The target is the DUF961 domain-containing protein from Gemella, possibly a single domain of it.

Target sequence: MKKLKQFAPFNADLFFSKIELQFTKVEPIKVDGATVGFKYNLLICDDQHNYGEESSLNMGEVIKVKIEDVNSNINFTFGQKVKLINPTASIYGDFSNQLSVKADKIIVVKSDK

Starting minibinder sequence: SLREKMYKKNKKEAEKLLDEMEKLFKKYGDEIMLGYLKDFRKVFKRMKPGYYKKFVKLLRDGLREYIEKVRKKQQ

A model of the two together, with the target as the first chain:
Amino acid sequence: MKKLKQFAPFNADLFFSKIELQFTKVEPIKVDGATVGFKYNLLICDDQHNYGEESSLNMGEVIKVKIEDVNSNINFTFGQKVKLINPTASIYGDFSNQLSVKADKIIVVKSDK
Amino acid sequence: SLREKMYKKNKKEAEKLLDEMEKLFKKYGDEIMLGYLKDFRKVFKRMKPGYYKKFVKLLRDGLREYIEKVRKKQQ
């Protein structure tokens, strides 16, 4: 069987439930010179998923999260902990190792956590 | 091997940047950024060596942005 990946949606809620993220930068998404949303570069700074004998497997990865709302420009502080609201994602790339992520909103997580 | 030499080079560069950031944040008394730096050191300690090159770029860009913001406030 071929091309089954397109029918198996990525479980974004599960993935991000055990991931901590730090903001690094935000960039506008432009189509024909017009801003249509914002793309957030977020560092995986903690990864509590169980990969068998490999712990913290995806720590140090930078994910890009798209918010398709022109009024949603938030320039968080470099290094600030953040959380995704209603994330969705799909796997892509030649090695199925890249993640395309969208979210409704990005919020600040308190530093005491 | 060449890969191991690249990992060591990138590791040393990341360590240098983290130390430079710490000195700068202490100079300006930026306790919030010192807290975030502690988190960056934690992730650096646990990440696989293949991530060091991208992490170095991330730190350089963040440090440059911080320096520019501080210069703006002093003008």

Every structure and every verdict on binding here comes from computation, not from measurement.

What does Y36E, in the binder's second helix, do to the starting design? It is expected to reduce affinity. The tyrosine lies against target T77, G79 and Q80, whereas the glutamate reaches only G79. A broad ring probably covers this loop in a way that a slimmer, charged side chain cannot. The starting design remains the parent sequence.

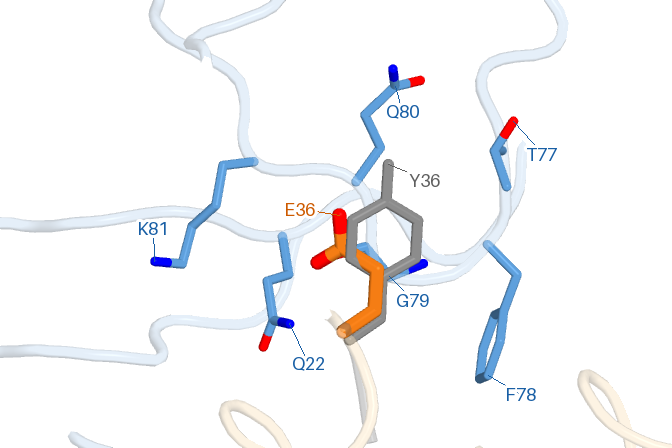
Y36E beside target T77, G79 and Q80, with the old side chain in gray, the new one in orange and target residues in blue. Only one of the repeated predictions is pictured each time, with dashes for its possible hydrogen bonds; some don't hold up in repeat predictions, and the text doesn't count them.

How does D39V fare, one turn along the same helix? Predicted affinity increases. The aspartate forms a salt bridge with target K81; valine gives that up but still rests against the lysine and adds contacts with target Q22 and C45. Elsewhere, binder Y36 gains a backbone hydrogen bond to target Q22, while binder M33 loosens from target F78 and binder R46 loses its salt bridge to target D46. Snug nonpolar contact seems to be worth more here than a charge pair. D39V enters the parent sequence.

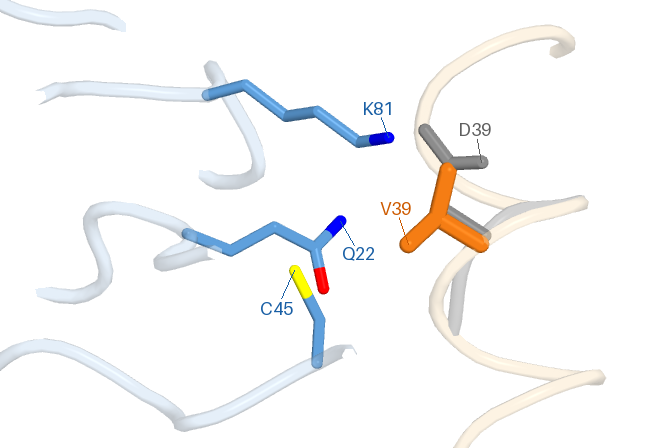
D39V with target Q22, C45 and K81.

What follows from L58N, in the binder's third helix? Predicted binding is sharply reduced. Leucine sits against target T24, L43 and F78, and asparagine retains only T24. A polar amide is probably a poor partner for the two hydrophobic residues, and new contacts from binder M33, K42 and F55 do not make up the loss. Leucine stays.

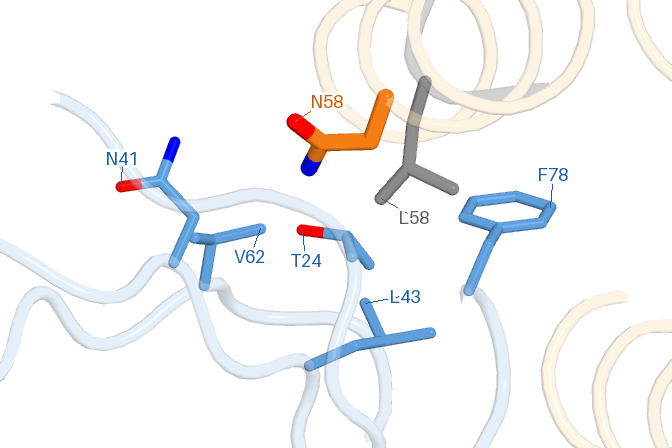
L58N with target T24, L43 and F78.

What happens when M33Q+K54R changes the second and third helices together? The pair is expected to enhance affinity. Binder M33 only grazes target T77 and F78, but glutamine donates a hydrogen bond to the F78 backbone. Binder K54 has no lasting contact, whereas arginine forms a salt bridge with target E61 and leans on target V62. Binder R46 loses a hydrogen bond to target S56. Either new side chain could account for the gain, and both are carried forward.

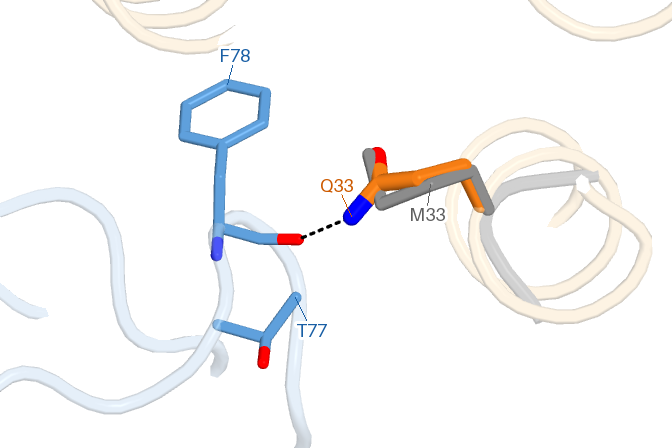
M33Q with target T77 and F78.

Where does V39L+Y51W leave the design? Predicted binding is essentially unchanged. At binder position 39, leucine keeps target Q22 and K81 but loses C45. At position 51, in the third helix, tryptophan adds target N58 to the M59, G60 and E61 that tyrosine already covers. Binder K42 also picks up target D46 and M59, and binder R54 hydrogen-bonds to the backbone of target G60. Gains and losses may cancel, or each may be small. Neither mutation is kept.

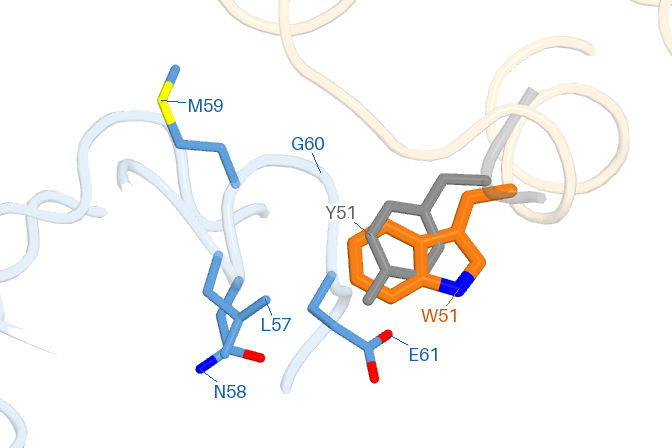
Y51W with target N58, M59, G60 and E61.

What about K48T, in the loop between the binder's second and third helices? Predicted affinity stays about level. The lysine merely brushes target L57, and threonine makes no regular contact, so there is apparently little to lose. The parent sequence stands.

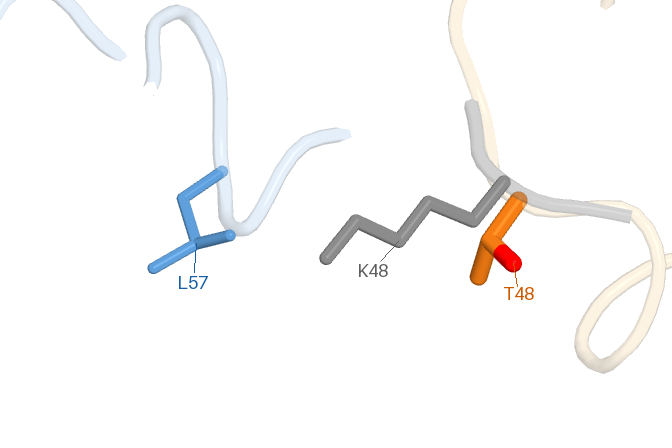
K48T near target L57.

How does the design respond to M47I, next door in that loop? Predicted affinity decreases. Methionine settles against target G60, while isoleucine only skims M59 and G60. Glycine has no side chain, so a partner must reach the backbone itself, which a long, flexible methionine plausibly does better than a short, branched isoleucine. Methionine is retained.

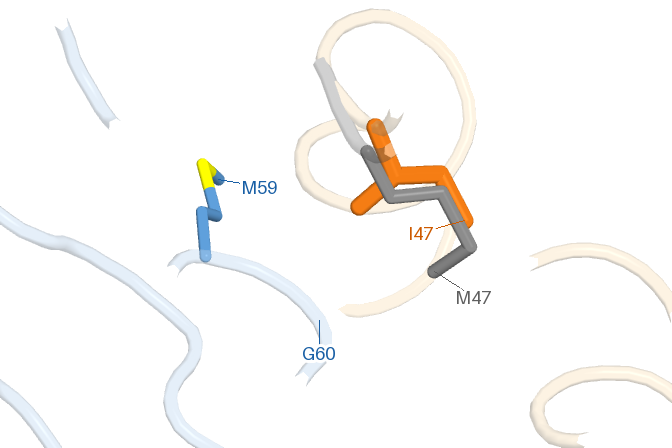
M47I with target M59 and G60.

What does L58F bring to the third helix? It is expected to reduce affinity substantially. Phenylalanine keeps the leucine's partners, target T24, L43 and F78, and adds F23, V62 and a backbone hydrogen bond to T24. Other parts of the binder shift too: K48 and Y51 engage target L57, while Y36 trades target T77 for F78 and loses its hydrogen bond to Q22. The added contacts do not explain the drop, though the ring may be too bulky to fit without disturbing its surroundings. The variant is set aside.

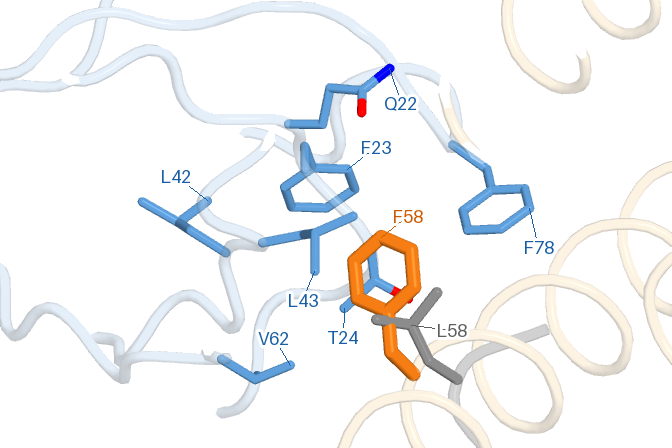
L58F with target F23, T24, L43, V62 and F78.

What is the effect of F40Y, which adds a hydroxyl group in the second helix? Predicted affinity falls steeply. The phenylalanine nestles among target Q22, L43, F78 and G79, but with tyrosine the binder can no longer be placed reliably on the target, so its new contacts are unknown. The likely lesson is that this site is closely fitted to phenylalanine, with no room or partner for a polar tip. F40 stays.

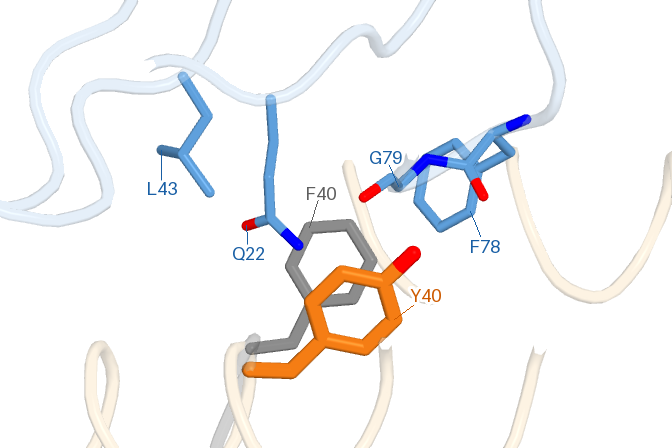
F40Y with target Q22, L43, F78 and G79.

How does K48E+E65F, in the binder's loop and third helix, turn out? Predicted binding is greatly reduced. The original residues have only glancing contacts, binder K48 with target L57 and binder E65 with target T24, and neither replacement holds on to the target. Binder Y51 also slips off target M59. These small changes hardly explain so large a loss. Since threonine is tolerated at position 48, losing the lysine is unlikely to be the cause, but the new negative charge and the new ring cannot be judged separately. Both are discarded.

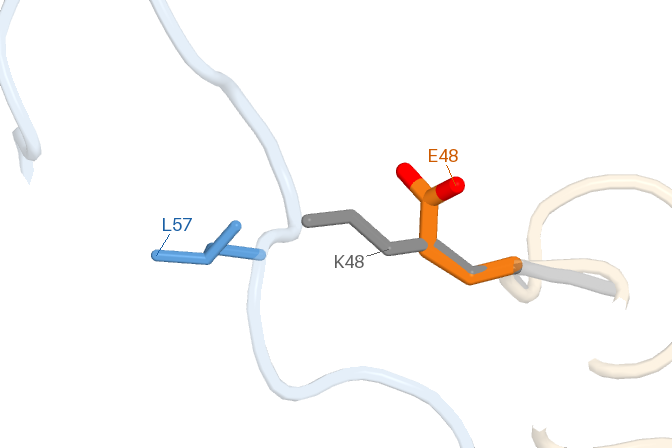
K48E near target L57.

What comes of Y51R, in the third helix? Predicted binding is improved. Tyrosine lies across target M59, G60 and E61. Arginine hydrogen-bonds to the backbone of target L57 and M59, rests against N58, G60 and E61, and forms a salt bridge with that glutamate. Its positive tip offers several hydrogen-bond donors, which probably suits exposed carbonyls beside an acidic residue better than an aromatic ring does. Y51R joins the parent sequence.

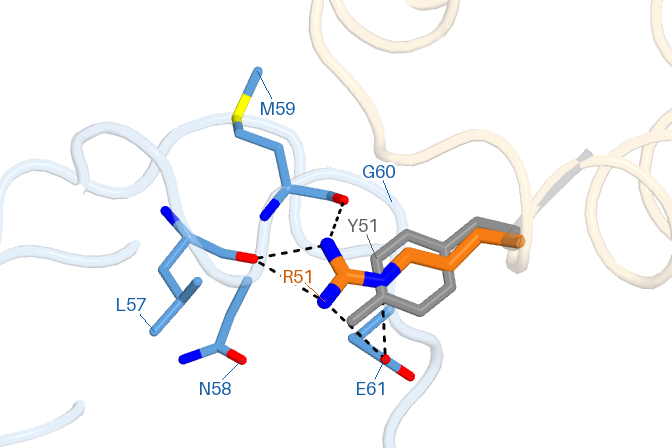
Y51R with target L57, N58, M59, G60 and E61.

What if E20Q+K26R+M47I pairs two mutations in the first helix with one in the loop? The combination is expected to reduce affinity. Binder positions 20 and 26 have no persistent contact before or after. Isoleucine at 47 again loosens the hold on target G60, although binder V43 gains contact with target M59. Because M47I alone also lowers predicted affinity, it is the likeliest cause. None of these is adopted.

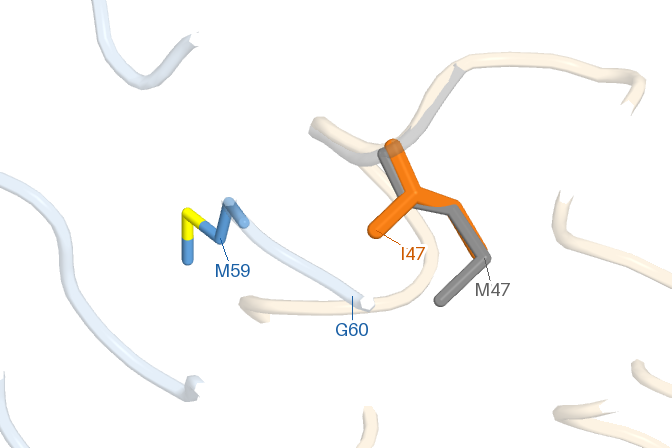
M47I with target M59 and G60.

What does reversing a charge in the third helix with R64E do? Predicted binding is about the same. Neither arginine nor glutamate engages the target, which is presumably why the sign of the charge matters so little here. The parent sequence keeps R64.

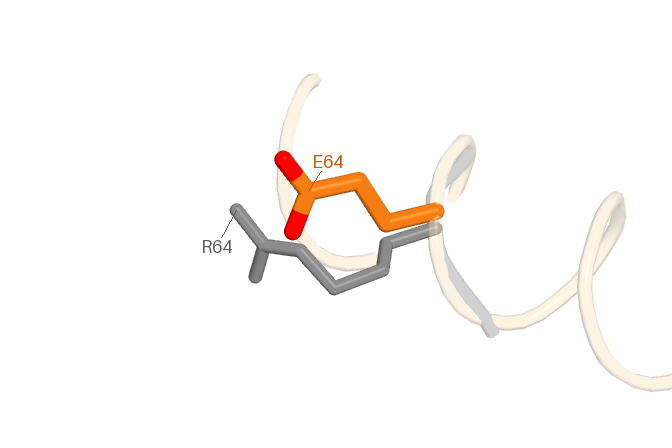
R64E, with no target residue close enough to be drawn.

How do the conservative mutations F25Y+L58I+D61E, in the first and third helices, work out? Together they are expected to enhance affinity. Binder position 25 stays clear of the target. Isoleucine at 58 keeps target T24 and F78 but lets go of L43, and binder E61 preserves the aspartate's salt bridge with target K25. Elsewhere, binder K42 gains a hydrogen bond to the backbone of target C45, binder R46 regains its salt bridge with target D46, and binder K57 no longer sits near the like charge of target K25. The benefit may lie in this resettling, but it cannot be assigned to one mutation. All three pass into the parent sequence.

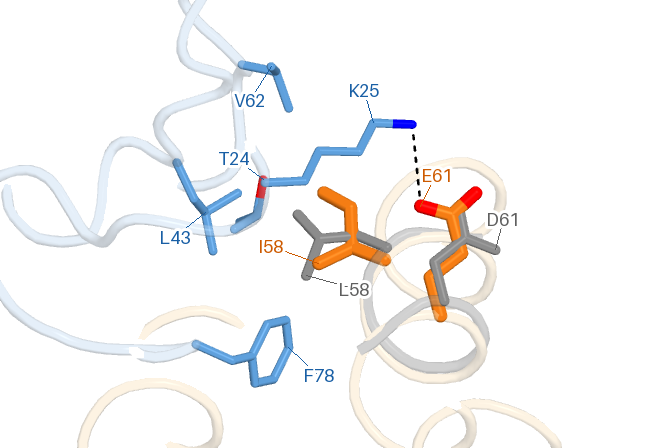
L58I and D61E with target T24, K25, L43 and F78.

What happens with K42E+K48L, in the second helix and the loop after it? Predicted affinity barely moves. Binder K42 hydrogen-bonds to the backbone of target C45 but lies near the positive target K81; glutamate removes both the bond and the repulsion, and only grazes target M59. Leucine at 48, like lysine, hardly meets the target, and binder R46 recovers its hydrogen bond to target S56. These effects may offset one another. The parent sequence is left as it is.

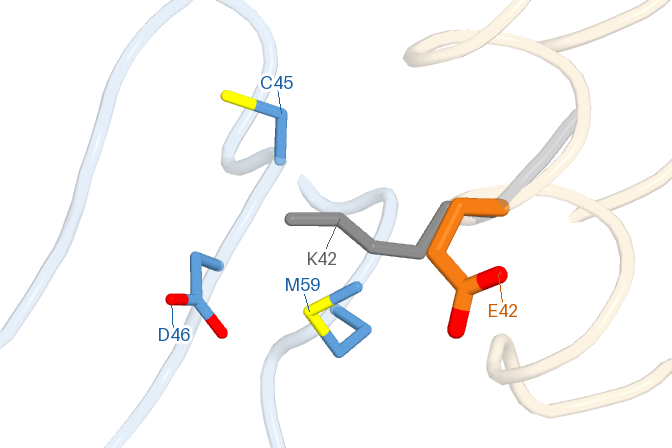
K42E with target C45, D46 and M59.

And F40L+V43F, a turn apart on the second helix? Predicted affinity decreases sharply. In the parent sequence, binder F40 meets target Q22, L43, F78 and G79, and binder V43 sits against target L43 and C45. The variant yields no trustworthy arrangement of the complex. Leucine may underfill the first site, phenylalanine may crowd the second, or both. Neither is kept.

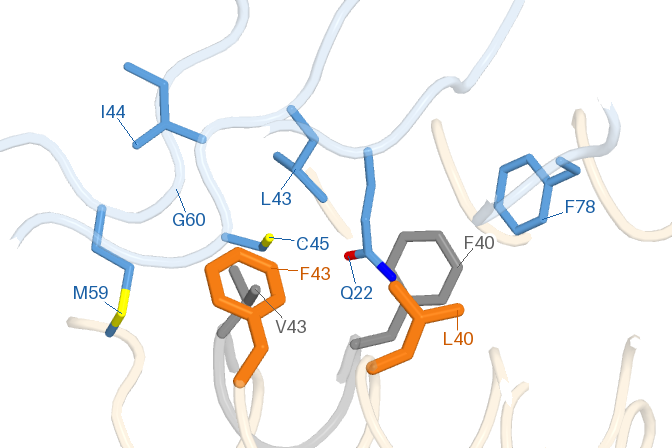
F40L and V43F with target Q22, L43, C45 and F78.

The best design overall carries F25Y+M33Q+D39V+Y51R+K54R+L58I+D61E. Its predicted affinity is far higher than that of the starting design, and its interface is modelled with confidence.

Final sequence: SLREKMYKKNKKEAEKLLDEMEKLYKKYGDEIQLGYLKVFRKVFKRMKPGRYKRFVKILREGLREYIEKVRKKQQ

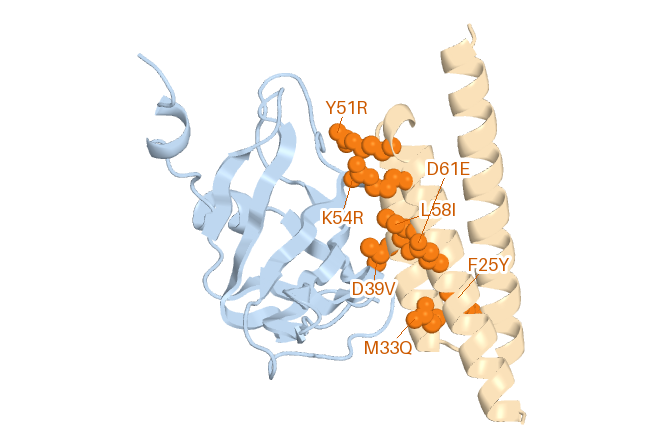
The whole final complex, with the target in pale blue, the binder in pale orange and the side chains that differ from the start as orange spheres.

The predictions favor a closely fitted hydrophobic center over target L43, C45 and F78. On the binder, that means phenylalanine at 40, valine at 39 and 43, and a medium aliphatic side chain, isoleucine or leucine, at 58, with M21 and F55 alongside. They also favor tyrosine at 36 over the target's T77 to Q80 loop, and methionine at 47 against target G60.

Around that center, the predictions favor polar side chains matched to the target, most clearly arginine at 51 for the backbone of target L57 and M59 and the charge of target E61. Binder Q33 against the target F78 backbone, R54 near target V62, and binder E61 opposite target K25 belong to favored combinations, while binder R46 pairs with target D46. Binder position 64 appears tolerant, as does 48 for uncharged replacements. The changes to avoid are tyrosine at 40, a polar or bulky residue at 58, glutamate at 36, isoleucine at 47, and the pairs F40L+V43F and K48E+E65F.